# Shaping a nanobody against the carbon storage regulator

The target is the carbon storage regulator from Pirellula sp. SH-Sr6A: MQDFQSPQHGGGVMLSLRRRVGQSIILVADEIRINLRLICRNGDEVLLQVSAVDDSAAGDGEIAAVVKRVRKESFLLKIGKIDVTIWVVNFNDQGVLLSFDAPPEVVIYRREITRSVAAGGSNGSSS

The starting nanobody, numbered sequentially rather than by an antibody scheme, is: QVQLVESGGGLVQAGGSLRLSCAASRSISSLDSMGWYRQAPGKQRELVADITSDGSTKYADSVKGRFTIARDNAKNTAYLQMNSLKPEDTAVYYCNANTDGDDGIFLWGQGTQVTVSS

A model of the two together, with the target as the first chain:
């Protein structure tokens, strides 16, 4: 039995991913794809870039926002009609821990993982 | 599965006190901090108090001098003593814990309602 990410009023363990500067997380909901990139880290502050994903380009698409946050802060990302709250949790020598409070229909994964591995269901071939 | 269980919320008159408890269902490896956040209707969840494994504390400015956070590492439990309560302290209070590892965990309790009547 797999545990699902709980909404903020439901409690539990949130999906958490650690990223180094320059690395990205992809969020997908309602066929909208958002790229969240950790741009820099300065003391307790981080800069996160929110951009579109453009399949015709290898990098980031159109930049929608750059967000500055410190440890233990959060921000709201709207993807169509869906709200995702993103927490900047802690830092270590392996990067910044980001945590996601999102409905289960939001797919969240590290950008370097191929779509076939990151997609839910039967797309992952393990044989 | 680790869960955080809050207790101690309720209804209290202004000037009164409450003590919140938050117990982890089992010990948490690499625990970095435990803390309390609160969320009033229509507001974002905000930090109230945080305590790290080495005992360092942080408080929101609005609660300094009135609230005290403590933890009992042997019991995997955090406590929030809330004194001199005001109506603006009314919110759902959430316990939180996080770990310091490459596969770090960010864990929330279910929340407990605190209501301060004037």
């Amino acid at each position: 039995m797999q545990d699902f990410q709980s909404p903020q009023h439901g409690g539990g363990v949130m999906l958490s991913l650690r990223r180094r500067v320059g690395q990205s997380i992809i969020l997908v909901a309602d066929e909208i794809r958002i790229n969240l990139r950790l741009i820099c880290r300065n003391g307790d502050e981080v800069l996160l870039q929110v951009s579109a994903v453009d399949d015709s380009a290898a990098g980031d698409g159109e930049i929608a926002a750059v967000v500055k946050r410190v440890r233990k802060e959060s921000f709201l990302l709207k993807i169509g009609k869906i709200d995702v709250t993103i927490w900047v949790v802690n830092f270590n020598d392996q990067g910044v821990l980001l945590s996601f409070d999102a409905p289960p229909e939001v797919v969240i994964y590290r950008r370097e993982i191929t779509r076939s591995v990151a997609a839910g269901g039967s797309n992952g071939s393990s044989s | 599965q680790v869960q955080l269980v809050e207790s101690g919320g309720g209804l209290v008159q202004a000037g009164g006190s409450l003590r919140l408890s938050c117990a982890a269902s089992r010990s948490i490896s690499s625990l970095d901090s435990m803390g309390w956040y609160r969320q009033a209707p229509g507001k974002q969840r905000e930090l109230v108090a945080d305590i790290t494994s080495d005992g360092s504390t942080k408080y929101a400015d609005s609660v300094k001098g009135r609230f005290t956070i403590a933890r009992d590492n042997a019991k995997n439990t955090a406590y929030l003593q809330m004194n001199s309560l005001k109506p603006e302290d009314t919110a759902v209070y959430y316990c939180n814990a996080n770990t310091d590892g490459d596969d770090g965990i960010f864990l929330w309790g279910q929340g407990t309602q605190v209501t301060v009547s004037s």

All structures and effects on binding described here are computed, not measured.

## CDR3 around target Arg18 and Lys72

The first step is Gly101Val, at a binder CDR3 glycine whose backbone hydrogen-bonds to target Arg18. Predicted binding is on par with that of the starting design, which remains the parent, the best design so far. Valine keeps the bond, probably because it needs no particular side chain, and binder Asp32 gains a hydrogen bond to target Asn90.

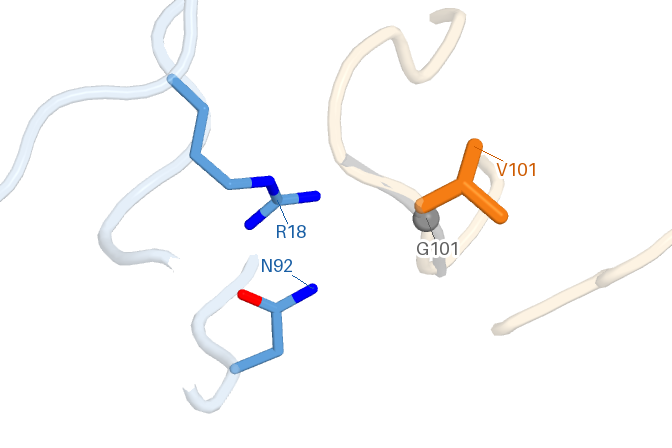
Gly101Val near target Arg18 and Asn92, with the old residue gray, the new one orange and target residues blue. Here and below, any dashes link polar atoms that lie close in one sampled model; the text counts only contacts that most of the models share.

Asn98Asp replaces an amide that hydrogen-bonds to target Lys72 and rests against target Val89. Computed affinity increases, and the variant becomes the parent. Aspartate keeps the Val89 contact, forms a salt bridge with Lys72 and hydrogen-bonds to target Asn90. Elsewhere, binder Asp32, Asn96 and Gly101 gain bonds to target Arg71, Lys72 and Asn92, respectively. The likely advantage is a complementary charge with almost no change in shape.

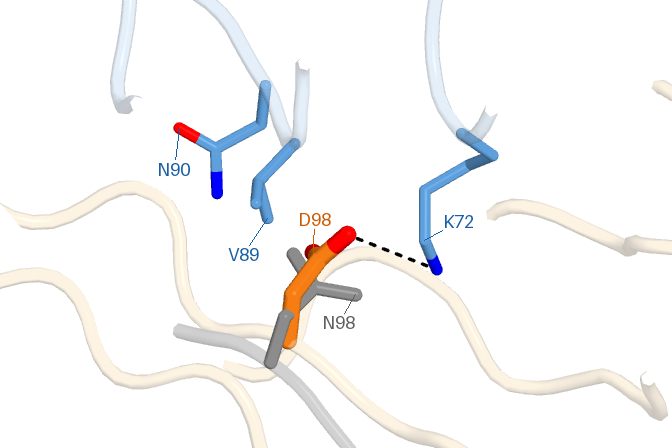
Asn98Asp with target Lys72, Val89 and Asn90.

Ile105Phe enlarges a side chain lying against target Val13. Modelling suggests that this hinders recognition, so isoleucine stays. Phenylalanine touches the same valine, and the contacts do not explain the loss.

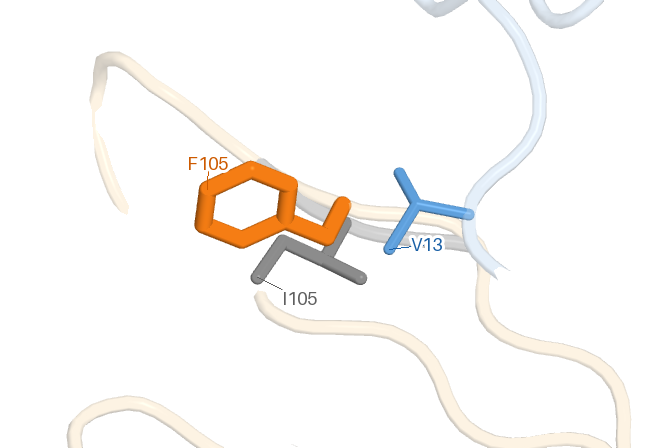
Ile105Phe beside target Val13.

Asp98Glu lengthens the acid that contacts target Lys72, Val89 and Asn90. This binder is predicted to engage far less tightly than the parent and is discarded. No reliable bound arrangement emerges. Since the charge is unchanged, the extra methylene presumably fits poorly where the shorter asparagine and aspartate both sit.

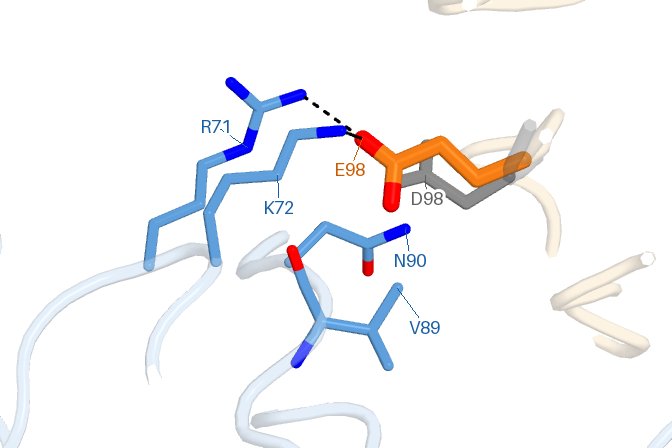
Asp98Glu with target Arg71, Lys72, Val89 and Asn90.

Gly104Pro stiffens the loop where it grazes target Ser16, Arg18 and Leu97. With this substitution, recognition is expected to deteriorate, so glycine is kept. Proline settles against Leu97, but binder Asp32, Asn96 and Gly101 lose their bonds to target Arg71, Lys72 and Arg18. Its ring may force a backbone shape that disturbs other contacts.

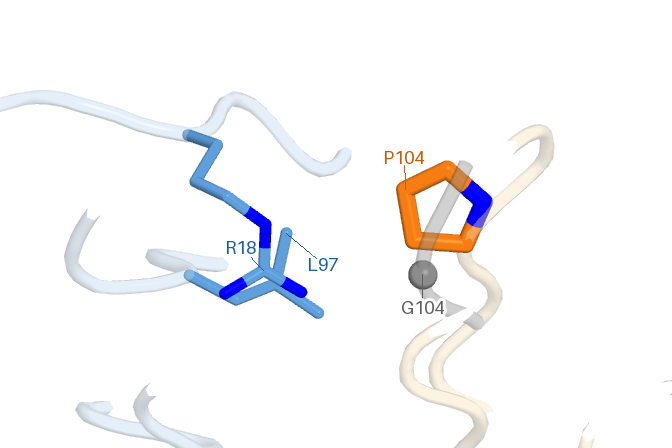
Gly104Pro near target Arg18 and Leu97.

## CDR1 and target Arg71

Asp32Glu and Ser33Thr come together, replacing a salt-bridge partner of target Arg71 and a hydrogen-bond partner of target Lys72. In predicted binding, the pair is neither a gain nor a loss, and the parent stands. Glu32 finds no lasting contact and Thr33 only brushes the two basic residues. Binder Asp50 and Asn96 also lose their bonds to Lys72, so the contacts leave the neutral result unexplained.

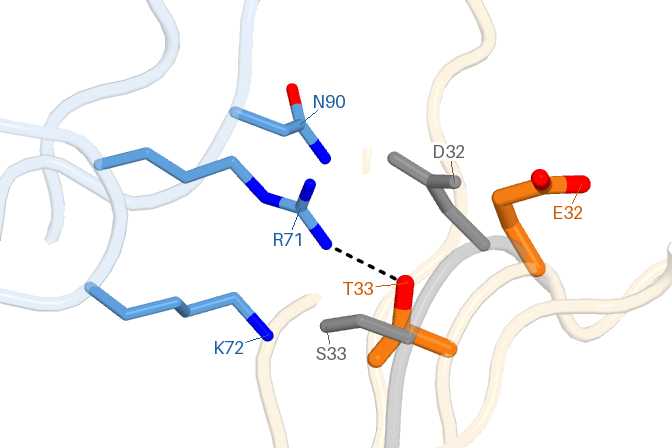
Asp32Glu and Ser33Thr with target Arg71, Lys72 and Asn90.

Asp32Trp exchanges the same partner of target Arg71 for a large aromatic residue. Modelled binding is about equal to the parent's, and the substitution is not adopted. Tryptophan makes no persistent contact, which suggests that this salt bridge contributes little, as is common for ion pairs exposed to water.

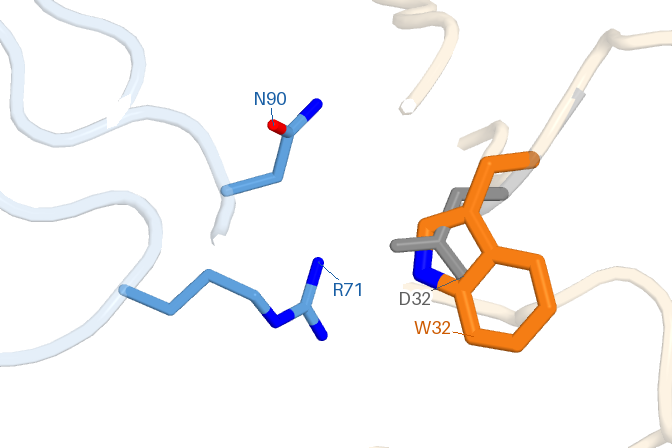
Asp32Trp near target Arg71 and Asn90.

## CDR3 along the target's strands

The next step combines Phe106Gln and Leu107Asn. Binder Phe106 pairs its backbone with target Met14 and contacts target Met14, Lys72, Trp87, Val89 and Ser99, while Leu107 leans on target Val13. Computed affinity falls sharply, and the pair is dropped. The binder shifts, Gln106 touches only Val13, Asn107 has no stable partner, and bonds to target Arg71 and Lys72 disappear. Removing two adjacent hydrophobic groups may unseat the loop, though neither substitution can be blamed alone.

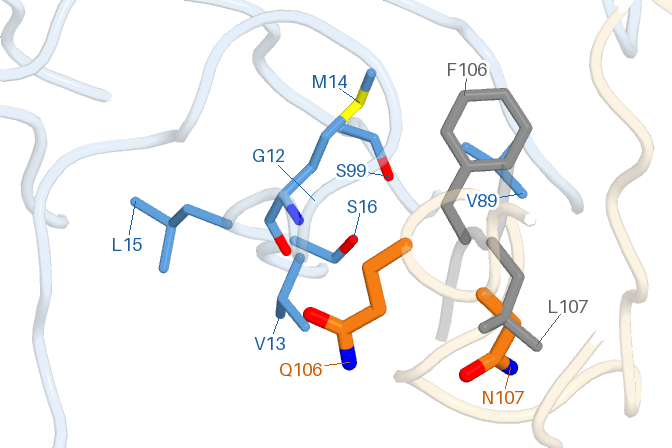
Phe106Gln and Leu107Asn with target residues Gly12 to Ser16, Val89 and Ser99.

Gly104Leu adds a bulky side chain where glycine lightly meets target Ser16, Arg18 and Leu97. The model suggests that this severely hinders recognition, and the parent is retained. The binder cannot be placed with confidence. As with proline, the loop may need the small size or backbone freedom of glycine.

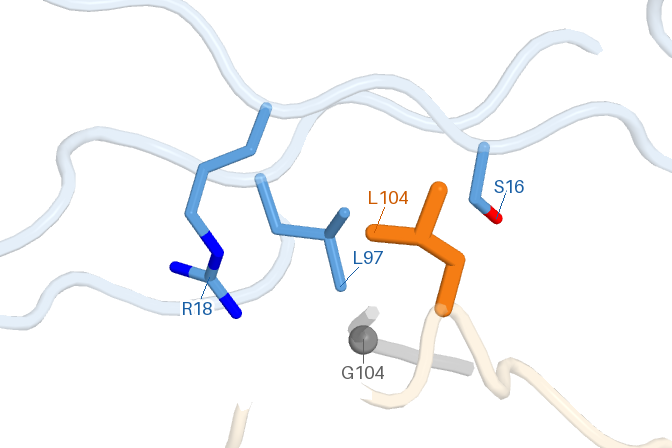
Gly104Leu with target Ser16, Arg18 and Leu97.

Thr99Glu alters a residue whose backbone hydrogen-bonds to target Asn90. The variant is expected to bind far less tightly than the parent and is set aside. Glutamate only skims Asn90, and binder Gly101 and Asp102 lose their bonds to target Asn92. Threonine's short, branched side chain may help hold this stretch of backbone in place.

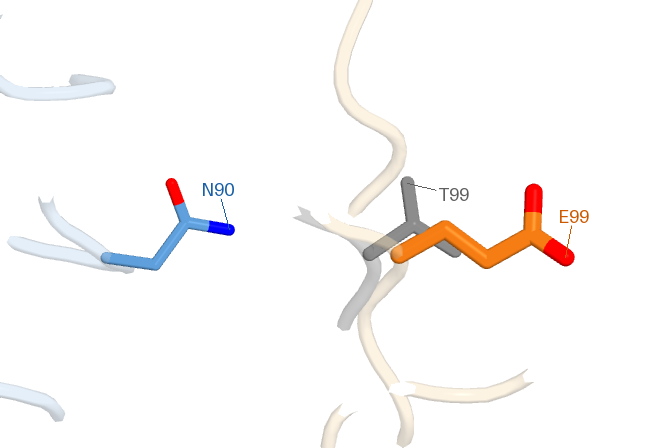
Thr99Glu beside target Asn90.

Asp100Gln removes a charge from a residue with a backbone hydrogen bond to target Asn92. Recognition is predicted to continue essentially unaltered, so aspartate stays. Glutamine bonds to Asn92 and the backbone of target Phe91, but binder Gly101 and Asp102 release Asn92, and binder Asp32 loses its salt bridge. Gains and losses plausibly cancel.

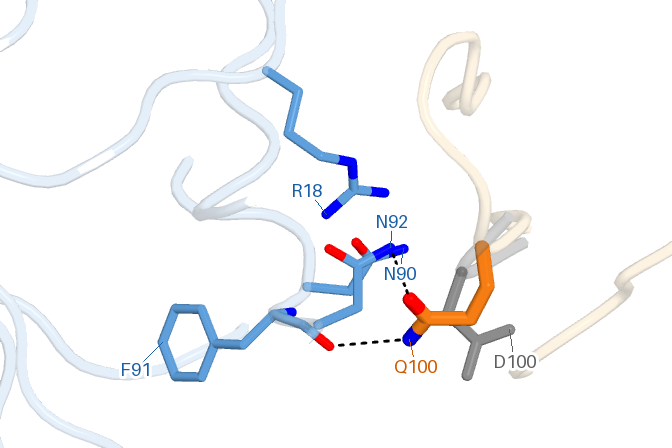
Asp100Gln with target Arg18, Asn90, Phe91 and Asn92.

Gly104Ile puts a branched side chain at the glycine that skirts target Ser16, Arg18 and Leu97. For modelled binding this is a large setback, and it is not carried forward. No dependable complex results. All three replacements here fare worse than glycine, which points to a limit on space or backbone geometry.

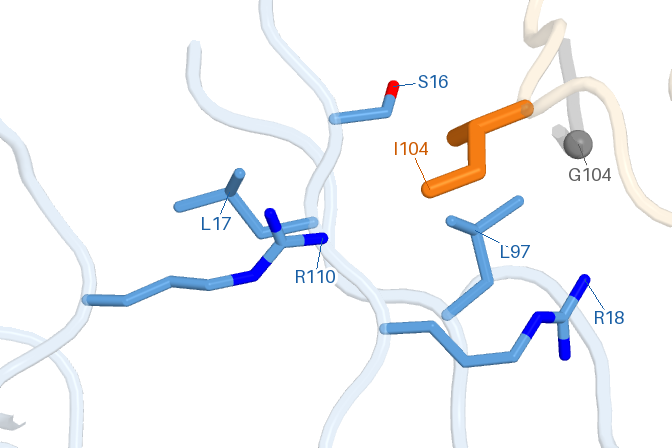
Gly104Ile with target Ser16, Leu17, Arg18, Leu97 and Arg110.

Asp102Arg and Phe106Tyr are made together. Binder Asp102 hydrogen-bonds to target Asn92 near the like-charged target Asp93, and Phe106 covers the patch around target Met14 and Trp87. Predicted binding is worse than that of the parent, which stays. Arg102 makes only glancing contact with target Arg18 and Gln94, while Tyr106 keeps the phenylalanine's contacts except target Lys72. Any relief of charge repulsion seems to be outweighed, but the two effects cannot be separated.

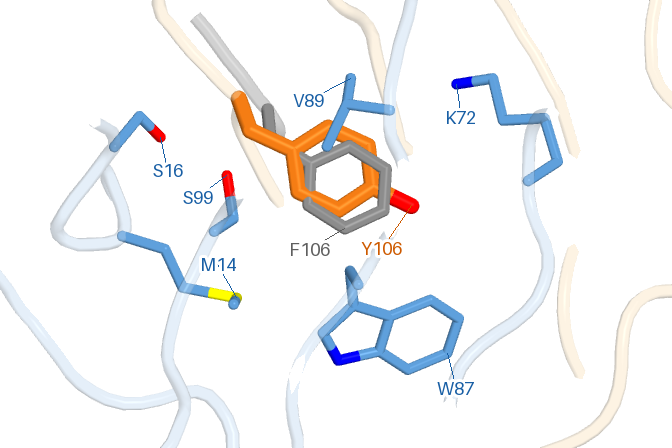
Phe106Tyr with target Met14, Ser16, Lys72, Trp87, Val89 and Ser99.

## The target's Lys72 and Met14 patches

Asn96Asp changes a binder amide that hydrogen-bonds to target Lys72. Computed affinity rises, and this variant becomes the parent. The hydrogen bond turns into a salt bridge, although binder Gly101 loses its bond to target Asn92. As at position 98, adding negative charge without adding length appears to suit the lysine.

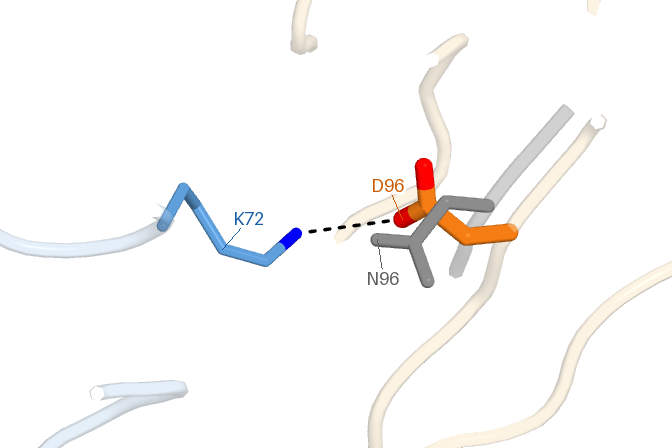
Asn96Asp beside target Lys72.

Ile105Phe and Phe106Gln now replace the isoleucine on target Val13 and the ring on the target's Met14 and Trp87 patch. Modelling suggests that the pair enhances recognition, and both enter the parent. Phe105 still lies on Val13. Gln106 gives up target Trp87 and Lys72, but keeps the backbone pairing with Met14 and the packing against target Met14, Val89 and Ser99. It adds a hydrogen bond to Ser99 and a backbone bond to target Ser16.

These polar contacts may contribute, yet neither substitution earns the credit alone. Ile105Phe by itself weakens predicted binding in an earlier parent, and Phe106Gln with Leu107Asn weakens it greatly, so their value seems to depend on the surrounding residues.

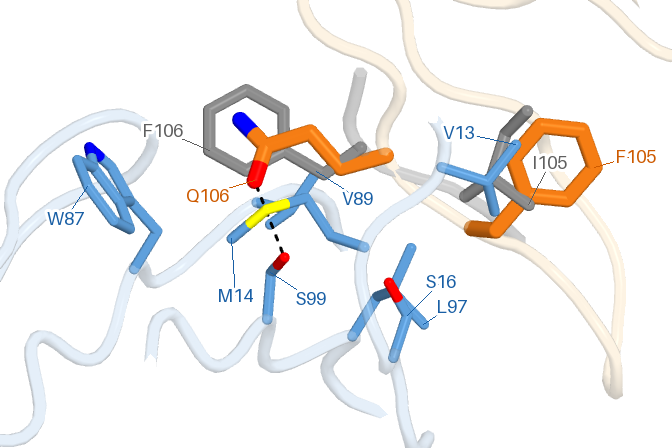
Ile105Phe and Phe106Gln with target Val13, Met14, Ser16, Trp87, Val89, Leu97 and Ser99.

## CDR2 and the polar stretch of CDR3

Thr52Gln extends a CDR2 residue that scarcely reaches target Arg71. This binder is predicted to engage about as tightly as the parent, so threonine remains. Glutamine lies against Arg71, but the salt bridge from binder Lys58 to target Asp44 is lost, perhaps offsetting the new contact.

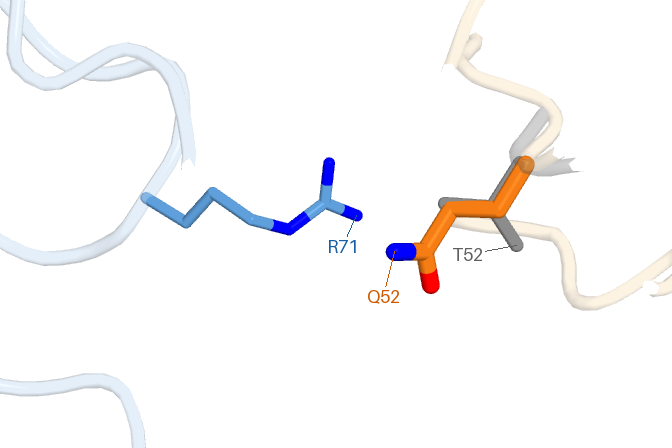
Thr52Gln beside target Arg71.

Thr99Asn replaces the threonine whose backbone bonds to target Asn90. Should it be made, recognition is expected to deteriorate, and the parent is kept. Asparagine loses that bond and only brushes target Leu97, while binder Asp100 trades target Asn92 for Arg18 and Asn90. As with glutamate, losing threonine probably rearranges the loop.

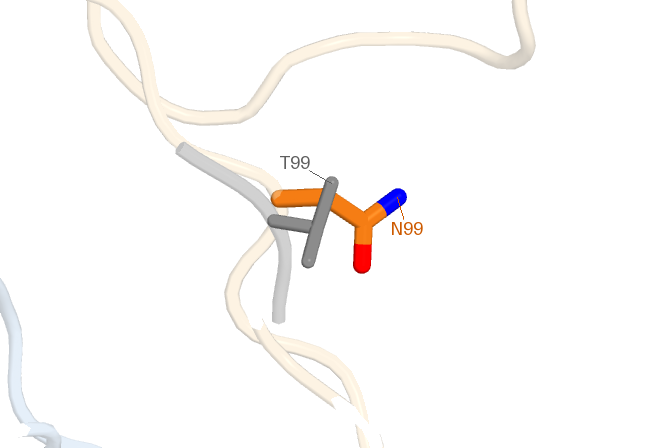
Thr99Asn, with no target residue near enough to be drawn.

Asp96Leu and Asp102Asn remove two acids, the first paired with target Lys72 and the second contacting target Gln94. In predicted binding, this is a major loss relative to the parent, and both are rejected. Leu96 holds no steady contact, and binder Leu47 also leaves Lys72. Asn102 stays against Gln94 and bonds to target Asn92. The lost salt bridge to Lys72 is a plausible cause, although this step does not isolate it.

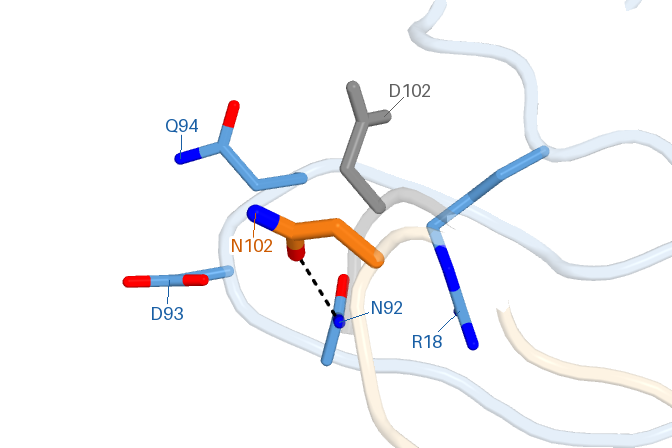
Asp102Asn with target Arg18, Asn92, Asp93 and Gln94.

## The whole interface

The best design carries Asn96Asp, Asn98Asp, Ile105Phe and Phe106Gln. It is predicted to bind far better than the starting nanobody, with a confidently modelled interface.

Its sequence is: QVQLVESGGGLVQAGGSLRLSCAASRSISSLDSMGWYRQAPGKQRELVADITSDGSTKYADSVKGRFTIARDNAKNTAYLQMNSLKPEDTAVYYCDADTDGDDGFQLWGQGTQVTVSS

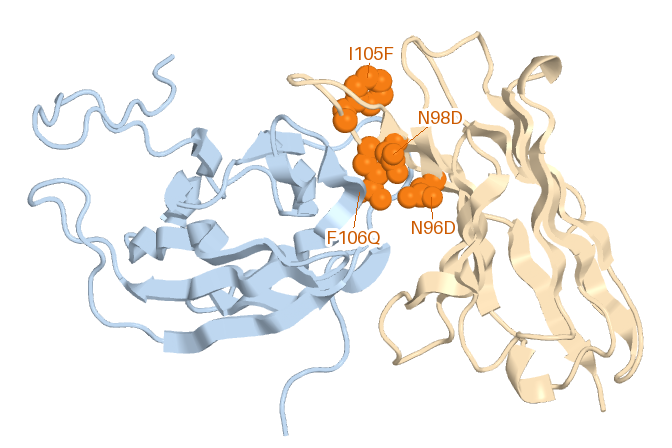
The final complex, with the target pale blue, the binder pale orange and side chains that differ from the start as orange spheres.

The predictions favor short acids around target Lys72: aspartates at binder positions 96 and 98, alongside Asp50. They also favor backbone pairing from binder residues 106 and 108 to target Met14 and Gly12, surrounded by nonpolar contacts. Binder Phe105 and Leu107 cover target Val13, while framework Tyr37, Arg45 and Trp108 meet target Trp87. Glutamine suits position 106 in the company of Phe105 and Leu107.

Binder Gly104 and Thr99 are best preserved, probably for loop shape, whereas the substitutions tried at 32, 33, 52, 100 and 101 make little predicted difference. The models argue against lengthening Asp98, making 106 and 107 polar together, pairing Arg102 with Tyr106, or stripping the acids from 96 and 102 at once.